Substitutions in a nanobody against a Bifidobacterium XRE family transcriptional regulator

Target sequence: MSTVSRQKHLSVLSPVARWMAQQGLSCRGLAAEMGQSKSSVAGKVNGSLHWQQADLVWLYRMKGLPSDFVLGNDAAIVNRLLSPPAKEGSAH

Starting nanobody, numbered sequentially along the chain: QLQLVESGGGLVQAGGSLRLSCTASGSYLAMGWFRQGPGKEREFVAVILWFSGPTIYVDSVKGRFTISRDNAKNTLYLQMNSLKSEDTAVYYCAAVGLRGLSFDYWGKGTRVTVSS

All structures and effects on binding are computational predictions, not measurements.

1. Problem: In the starting template, binder Ser27 in CDR1 hydrogen-bonds to target Gln22 and Gln23, and Ser52 in CDR2 to target Asp74. Is Ser27Val/Ser52Ala worth making? Solution: Probably not; binding is predicted to fall, so the template stands. No reliable pose emerges. Removing the hydroxyls plausibly costs hydrogen bonds, though neither substitution is tested alone.

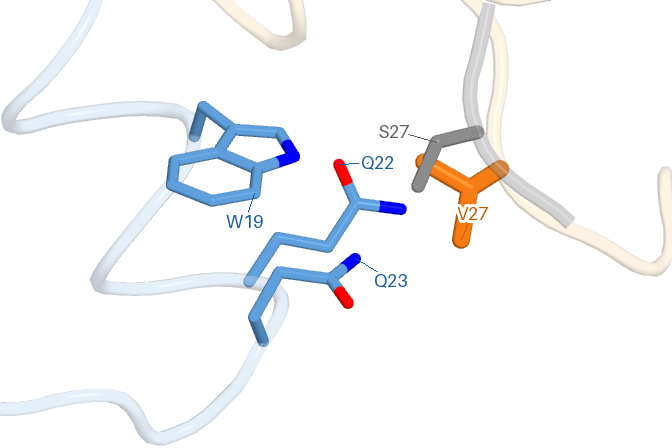
Ser27Val near target Trp19, Gln22 and Gln23, with the old side chain gray, the new one orange and target residues blue. Throughout, dashed lines are the polar contacts of just the one model drawn; some don't hold up in repeat predictions, and the text doesn't count them.

2. Problem: Binder Phe51 in CDR2 lies against target Pro15, Arg18, Trp19, Gln22 and Phe69, with a backbone hydrogen bond to Arg18. After Phe51Met, how well does the nanobody bind? Solution: It is expected to bind less well than before. Its placement is uncertain, but flexible methionine may cover this broad patch less effectively than a ring.

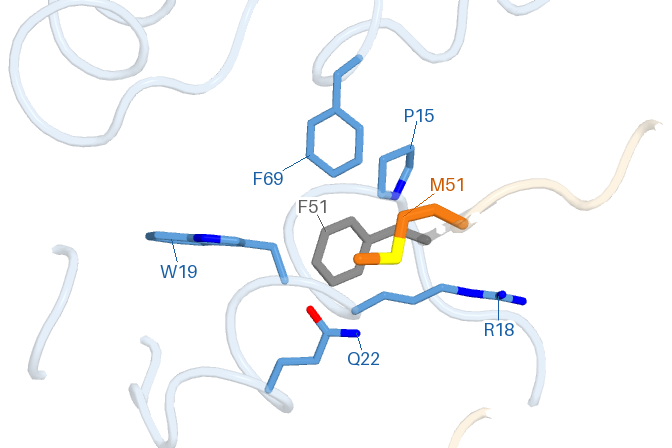
Phe51Met among target Pro15, Arg18, Trp19, Gln22 and Phe69.

3. Problem: Binder Ala30 in CDR1 grazes target Leu81, while Ile56, just past CDR2, contacts target Val78 and Leu82. If the budget covers only improved binders, does Ala30Leu/Ile56Phe qualify? Solution: It does not; predicted binding goes down. No dependable pose results, and either larger side chain might crowd the target helix.

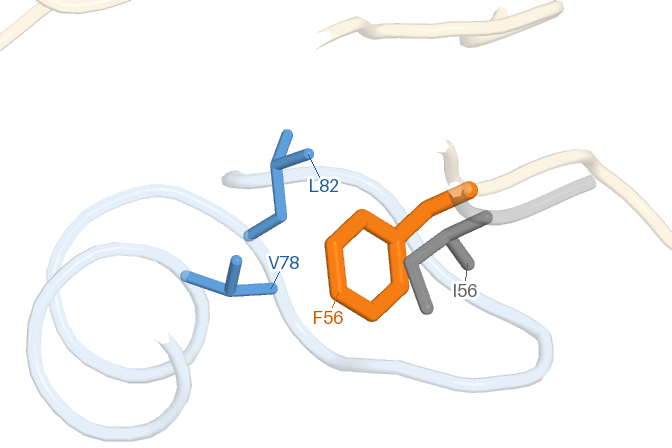
Ile56Phe beside target Val78 and Leu82.

4. Problem: In CDR2, Leu49 touches target Asp74 and Val78, and binder Pro54 also meets that aspartate. Does Leu49Tyr/Pro54Tyr improve, impair or maintain binding? Solution: It is predicted to impair binding severely. The complex cannot be modelled confidently. The tyrosines may be too bulky, or losing proline may loosen the loop.

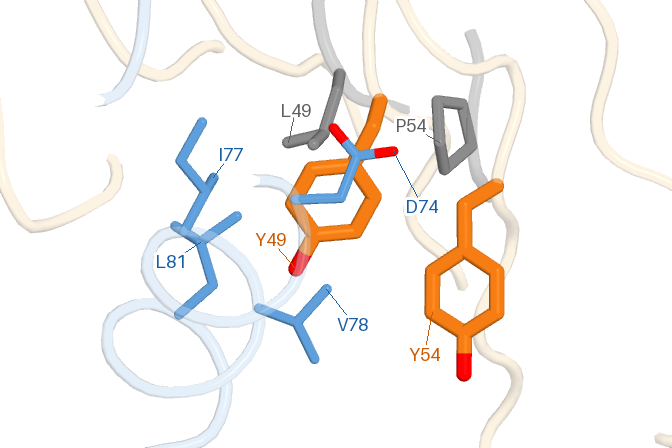
Leu49Tyr/Pro54Tyr near target Asp74, Ile77, Val78 and Leu81.

5. Problem: Binder Ile56 rests on target Val78 and Leu82. Is the Ile56Tyr design tighter or looser than the template? Solution: Neither; predicted affinity is about equal, and isoleucine stays. Tyrosine keeps only the Val78 contact. Binder Phe103 gains target Leu81, while binder Asn74 and Leu98 lose target Gln22 and Leu65, respectively. These changes may offset one another.

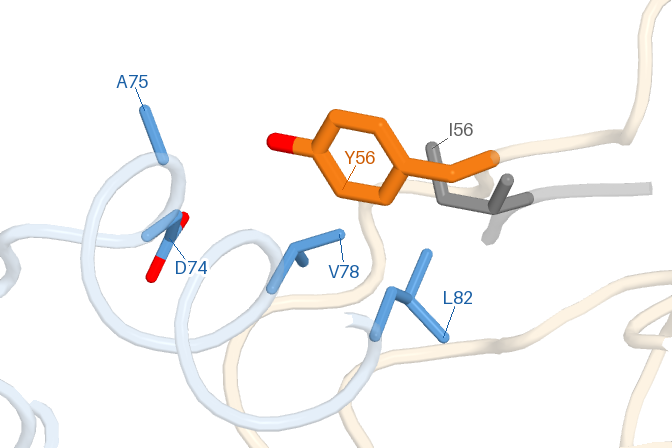
Ile56Tyr with target Asp74, Ala75, Val78 and Leu82.

6. Problem: Binder Leu29 in CDR1 nestles against target Pro66 and Phe69. Would Leu29Phe mature affinity? Solution: No, it is predicted to erode affinity. The pose is unresolved, but a rigid ring may fit this hydrophobic spot less well than branched leucine.

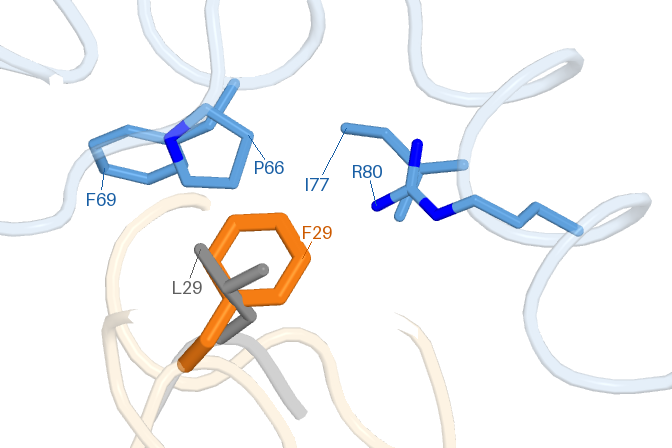
Leu29Phe near target Pro66, Phe69, Ile77 and Arg80.

7. Problem: In CDR3, Leu98 contacts target Leu65. Binder Arg99 lies against target Tyr60 and Gly64 and hydrogen-bonds to the backbone of Tyr60 and Arg61. Is Leu98Gln/Arg99Glu worthwhile? Solution: Probably not; binding is predicted to fall sharply, with no trustworthy pose. Glutamine is less hydrophobic than leucine, and glutamate cannot donate hydrogen bonds to backbone carbonyls, so either could contribute.

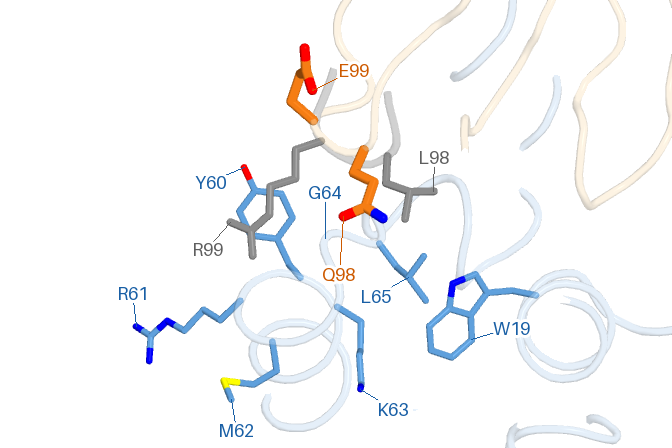
Leu98Gln/Arg99Glu near target Tyr60, Arg61, Gly64 and Leu65.

8. Problem: Binder Leu101 in CDR3 leans on target Arg80. How well does the nanobody bind after Leu101Gln? Solution: It is expected to bind about as well as before, and the template keeps leucine. Glutamine only brushes target Arg80 and Leu81, suggesting that the original contact contributes little.

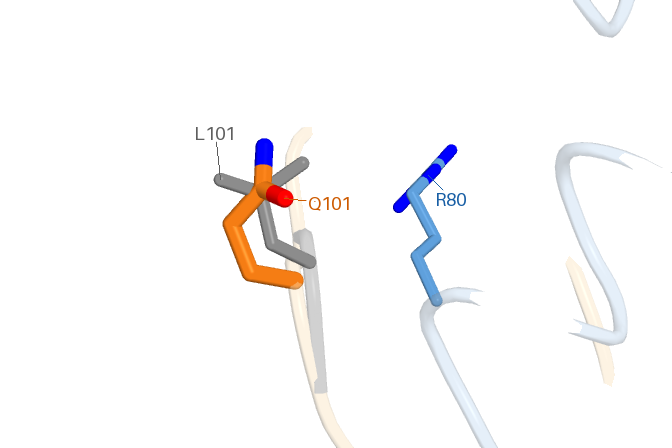
Leu101Gln beside target Arg80.

9. Problem: Binder Phe51 covers the patch around target Trp19, and binder Leu98 touches target Leu65. Does Phe51Leu/Leu98Phe qualify for a budget reserved for improvements? Solution: It qualifies; predicted binding goes up, and this design becomes the template. Leu51 retains target Arg18, Trp19 and Phe69 but loses Pro15, Gln22 and the backbone hydrogen bond. Phe98 reaches target Trp19, Leu65, Pro66 and Phe69, and binder Leu101 replaces Leu29 against Pro66. The new ring's wider hydrophobic packing may outweigh the losses.

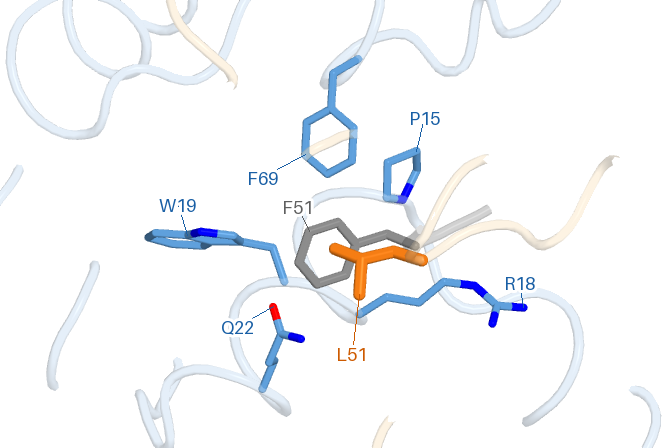
Phe51Leu among target Pro15, Arg18, Trp19, Gln22 and Phe69.

10. Problem: Binder Ser27 now hydrogen-bonds to target Gln22. Should Ser27Phe improve, impair or maintain binding? Solution: It is expected to impair binding. The ring rests against Gln22, while binder Leu49 and Pro54 gain target Ile77 and Asp74, respectively. This extra packing apparently fails to repay the lost hydrogen bond at a polar site.

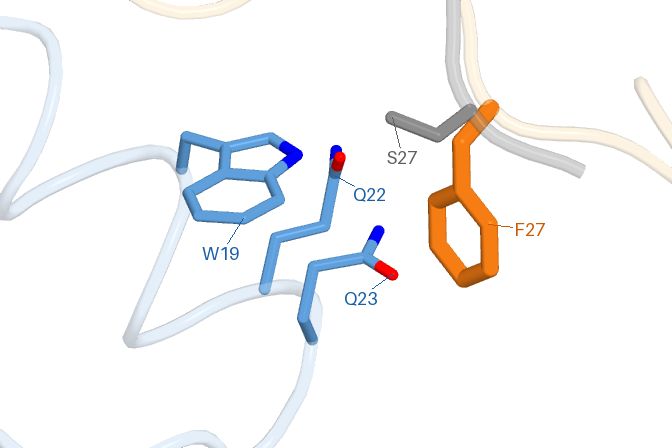
Ser27Phe near target Trp19, Gln22 and Gln23.

11. Problem: Binder Leu29 contacts target Phe69 and Ile77, and Ser102 in CDR3 skims target Leu81. Does Leu29Phe/Ser102Thr bind more tightly or loosely than the template? Solution: Much more loosely, by prediction. Both positions keep their partners, but binder Phe98 loses target Pro66, and binder Arg99 loses its hydrogen bonds to the target backbone. The ring may disturb CDR3, consistent with design 6, although threonine could share the blame.

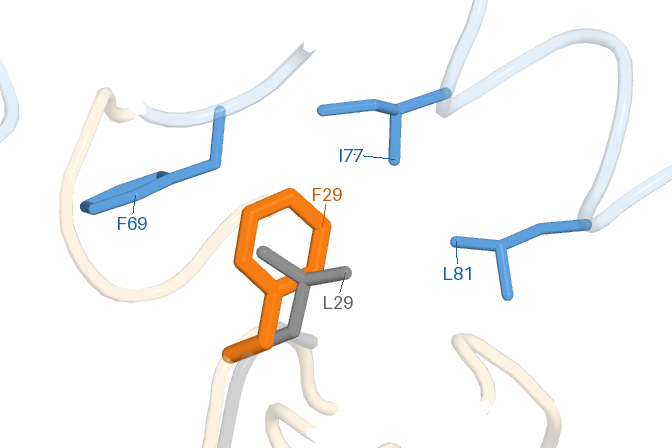
Leu29Phe beside target Phe69, Ile77 and Leu81.

12. Problem: Binder Pro54 hardly reaches target Asp74, while binder Leu101 sits against target Pro66 and Arg80. Is Pro54Arg/Leu101Phe affinity-maturing? Solution: No, computed affinity erodes greatly. No convincing pose supports a salt bridge to Asp74. A loosened CDR2 or crowding by phenylalanine could be responsible.

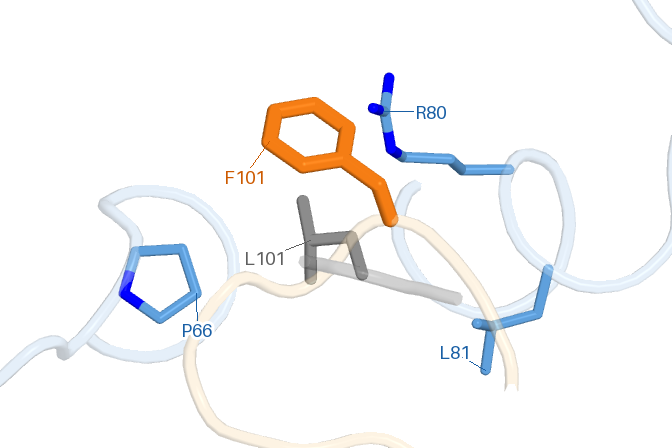
Leu101Phe laid onto the template's pose, near target Pro66, Arg80 and Leu81.

13. Problem: Binder Phe103 in CDR3 makes only glancing contact with target Leu81. Is Phe103Lys worth trying? Solution: Probably not; a large drop in binding is predicted. The pose shifts, and lysine finds no stable partner. Binder Phe34 gains target Leu81 and Leu82, but binder Ser52 loses its hydrogen bond to target Asp74, and binder Ile56 loses Leu82. Phe103 may support the loop's shape from within.

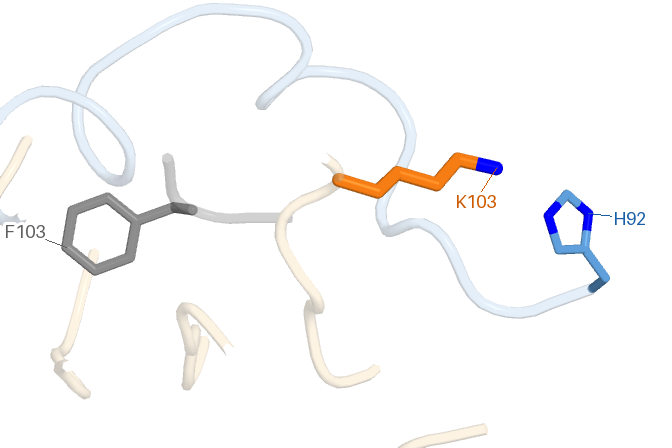
Phe103Lys near target His92, with the old binder laid onto the new pose.

14. Problem: Binder Leu51 touches target Arg18, Trp19 and Phe69. After Leu51Phe, how well does the nanobody bind? Solution: It is expected to bind better than before, and this design becomes the template. The ring regains target Pro15 and Gln22, likely filling the patch more fully, and binder Leu49 and Pro54 add packing. Only Leu98Phe now separates the template from the start, which credits it with the predicted gain in design 9.

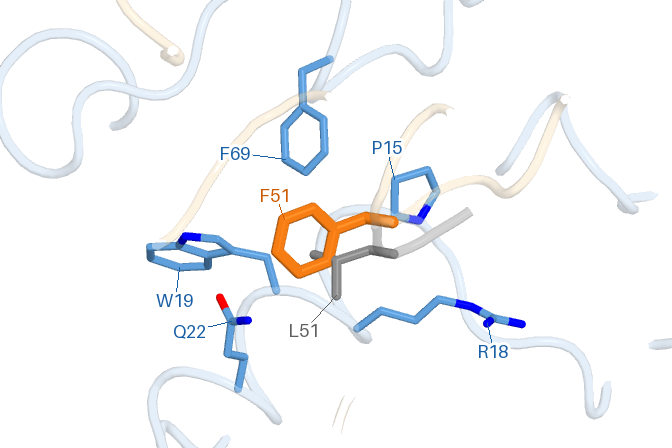
Leu51Phe among target Pro15, Arg18, Trp19, Gln22 and Phe69.

15. Problem: Binder Val96 in CDR3 meets target Leu81. With funds only for stronger binders, does Val96Met qualify? Solution: It does not; modelled binding declines. Methionine still touches Leu81, and binder Val47 and Phe103 join it there. The contacts do not explain the decline.

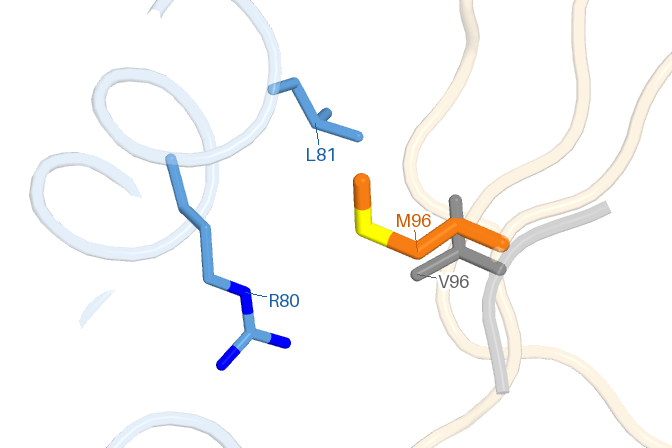
Val96Met beside target Arg80 and Leu81.

16. Problem: Binder Gly100 in CDR3 scarcely contacts target Arg80. Would Gly100Arg improve, impair or maintain binding? Solution: It is predicted to improve binding, and the template takes on the substitution. Arginine also only grazes Arg80, so the contacts offer no explanation. Replacing glycine might stiffen the loop.

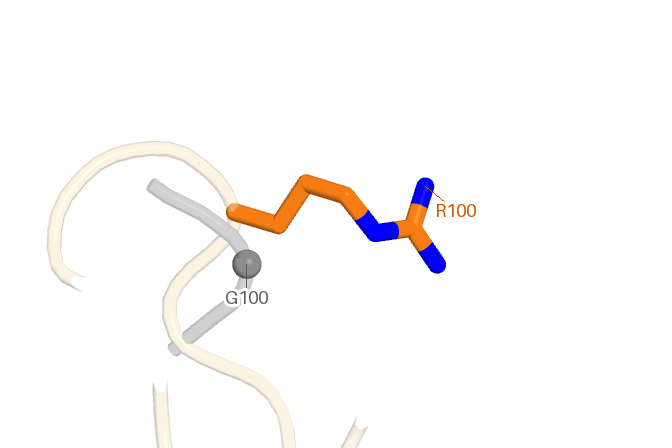
Gly100Arg, with no target residue close enough to draw.

17. Problem: Binder Val47, just before CDR2, lightly touches target Leu82, and binder Arg99 rests on target Gly64. Is the Val47Asn/Arg99Lys design tighter or looser than the template? Solution: It is predicted to be far looser. Asparagine brushes target Leu81, lysine has no lasting contact, and binder Leu101 loses target Pro66. Lysine's shorter reach or a polar group beside the target's leucines could be at fault.

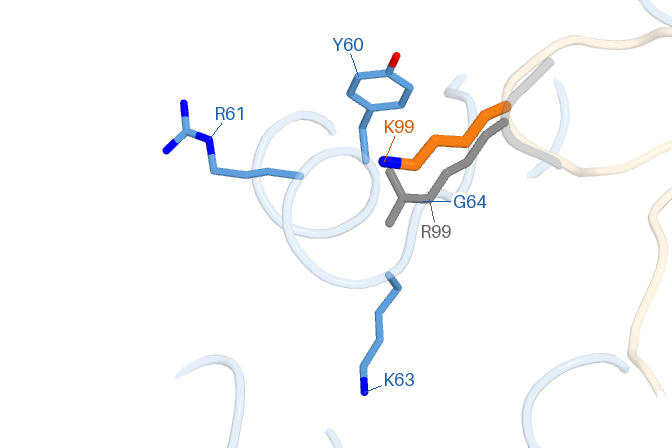
Arg99Lys near target Tyr60, Arg61, Lys63 and Gly64.

The best overall is design 16, which carries Leu98Phe/Gly100Arg and is predicted to bind far better than the start.

Final sequence: QLQLVESGGGLVQAGGSLRLSCTASGSYLAMGWFRQGPGKEREFVAVILWFSGPTIYVDSVKGRFTISRDNAKNTLYLQMNSLKSEDTAVYYCAAVGFRRLSFDYWGKGTRVTVSS

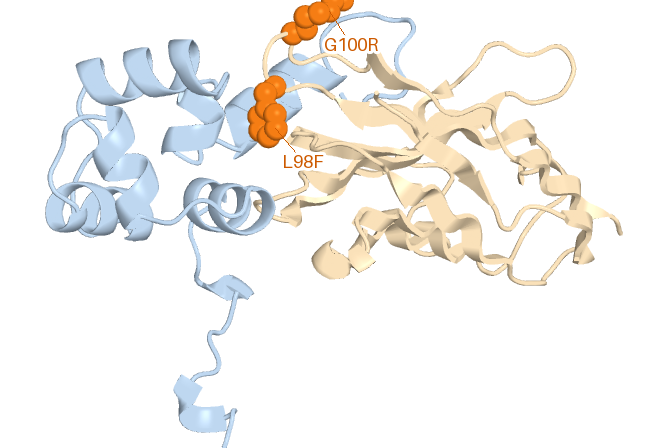
The final complex, with the target pale blue, the binder pale orange and the Leu98Phe/Gly100Arg side chains as orange spheres.

The predictions favor phenylalanines at binder positions 51 and 98, sharing the hydrophobic surface around target Trp19 and Phe69. Aliphatic binder residues Leu29, Leu49, Ile56 and Val96 suit the target helix bearing Ile77, Val78, Leu81 and Leu82, while binder Ser27 and Ser52 supply hydrogen bonds to target Gln22 and Asp74. Binder Arg100 and Phe103 are favored despite little direct contact, and the case for keeping Pro54, Ser52 and Arg99 rests only on paired substitutions.

Added bulk at binder positions 27, 29 and 96, methionine or leucine at 51, and lysine at 103 are all expected to weaken binding. Tyrosine at 56 and glutamine at 101 appear tolerated, with no predicted benefit.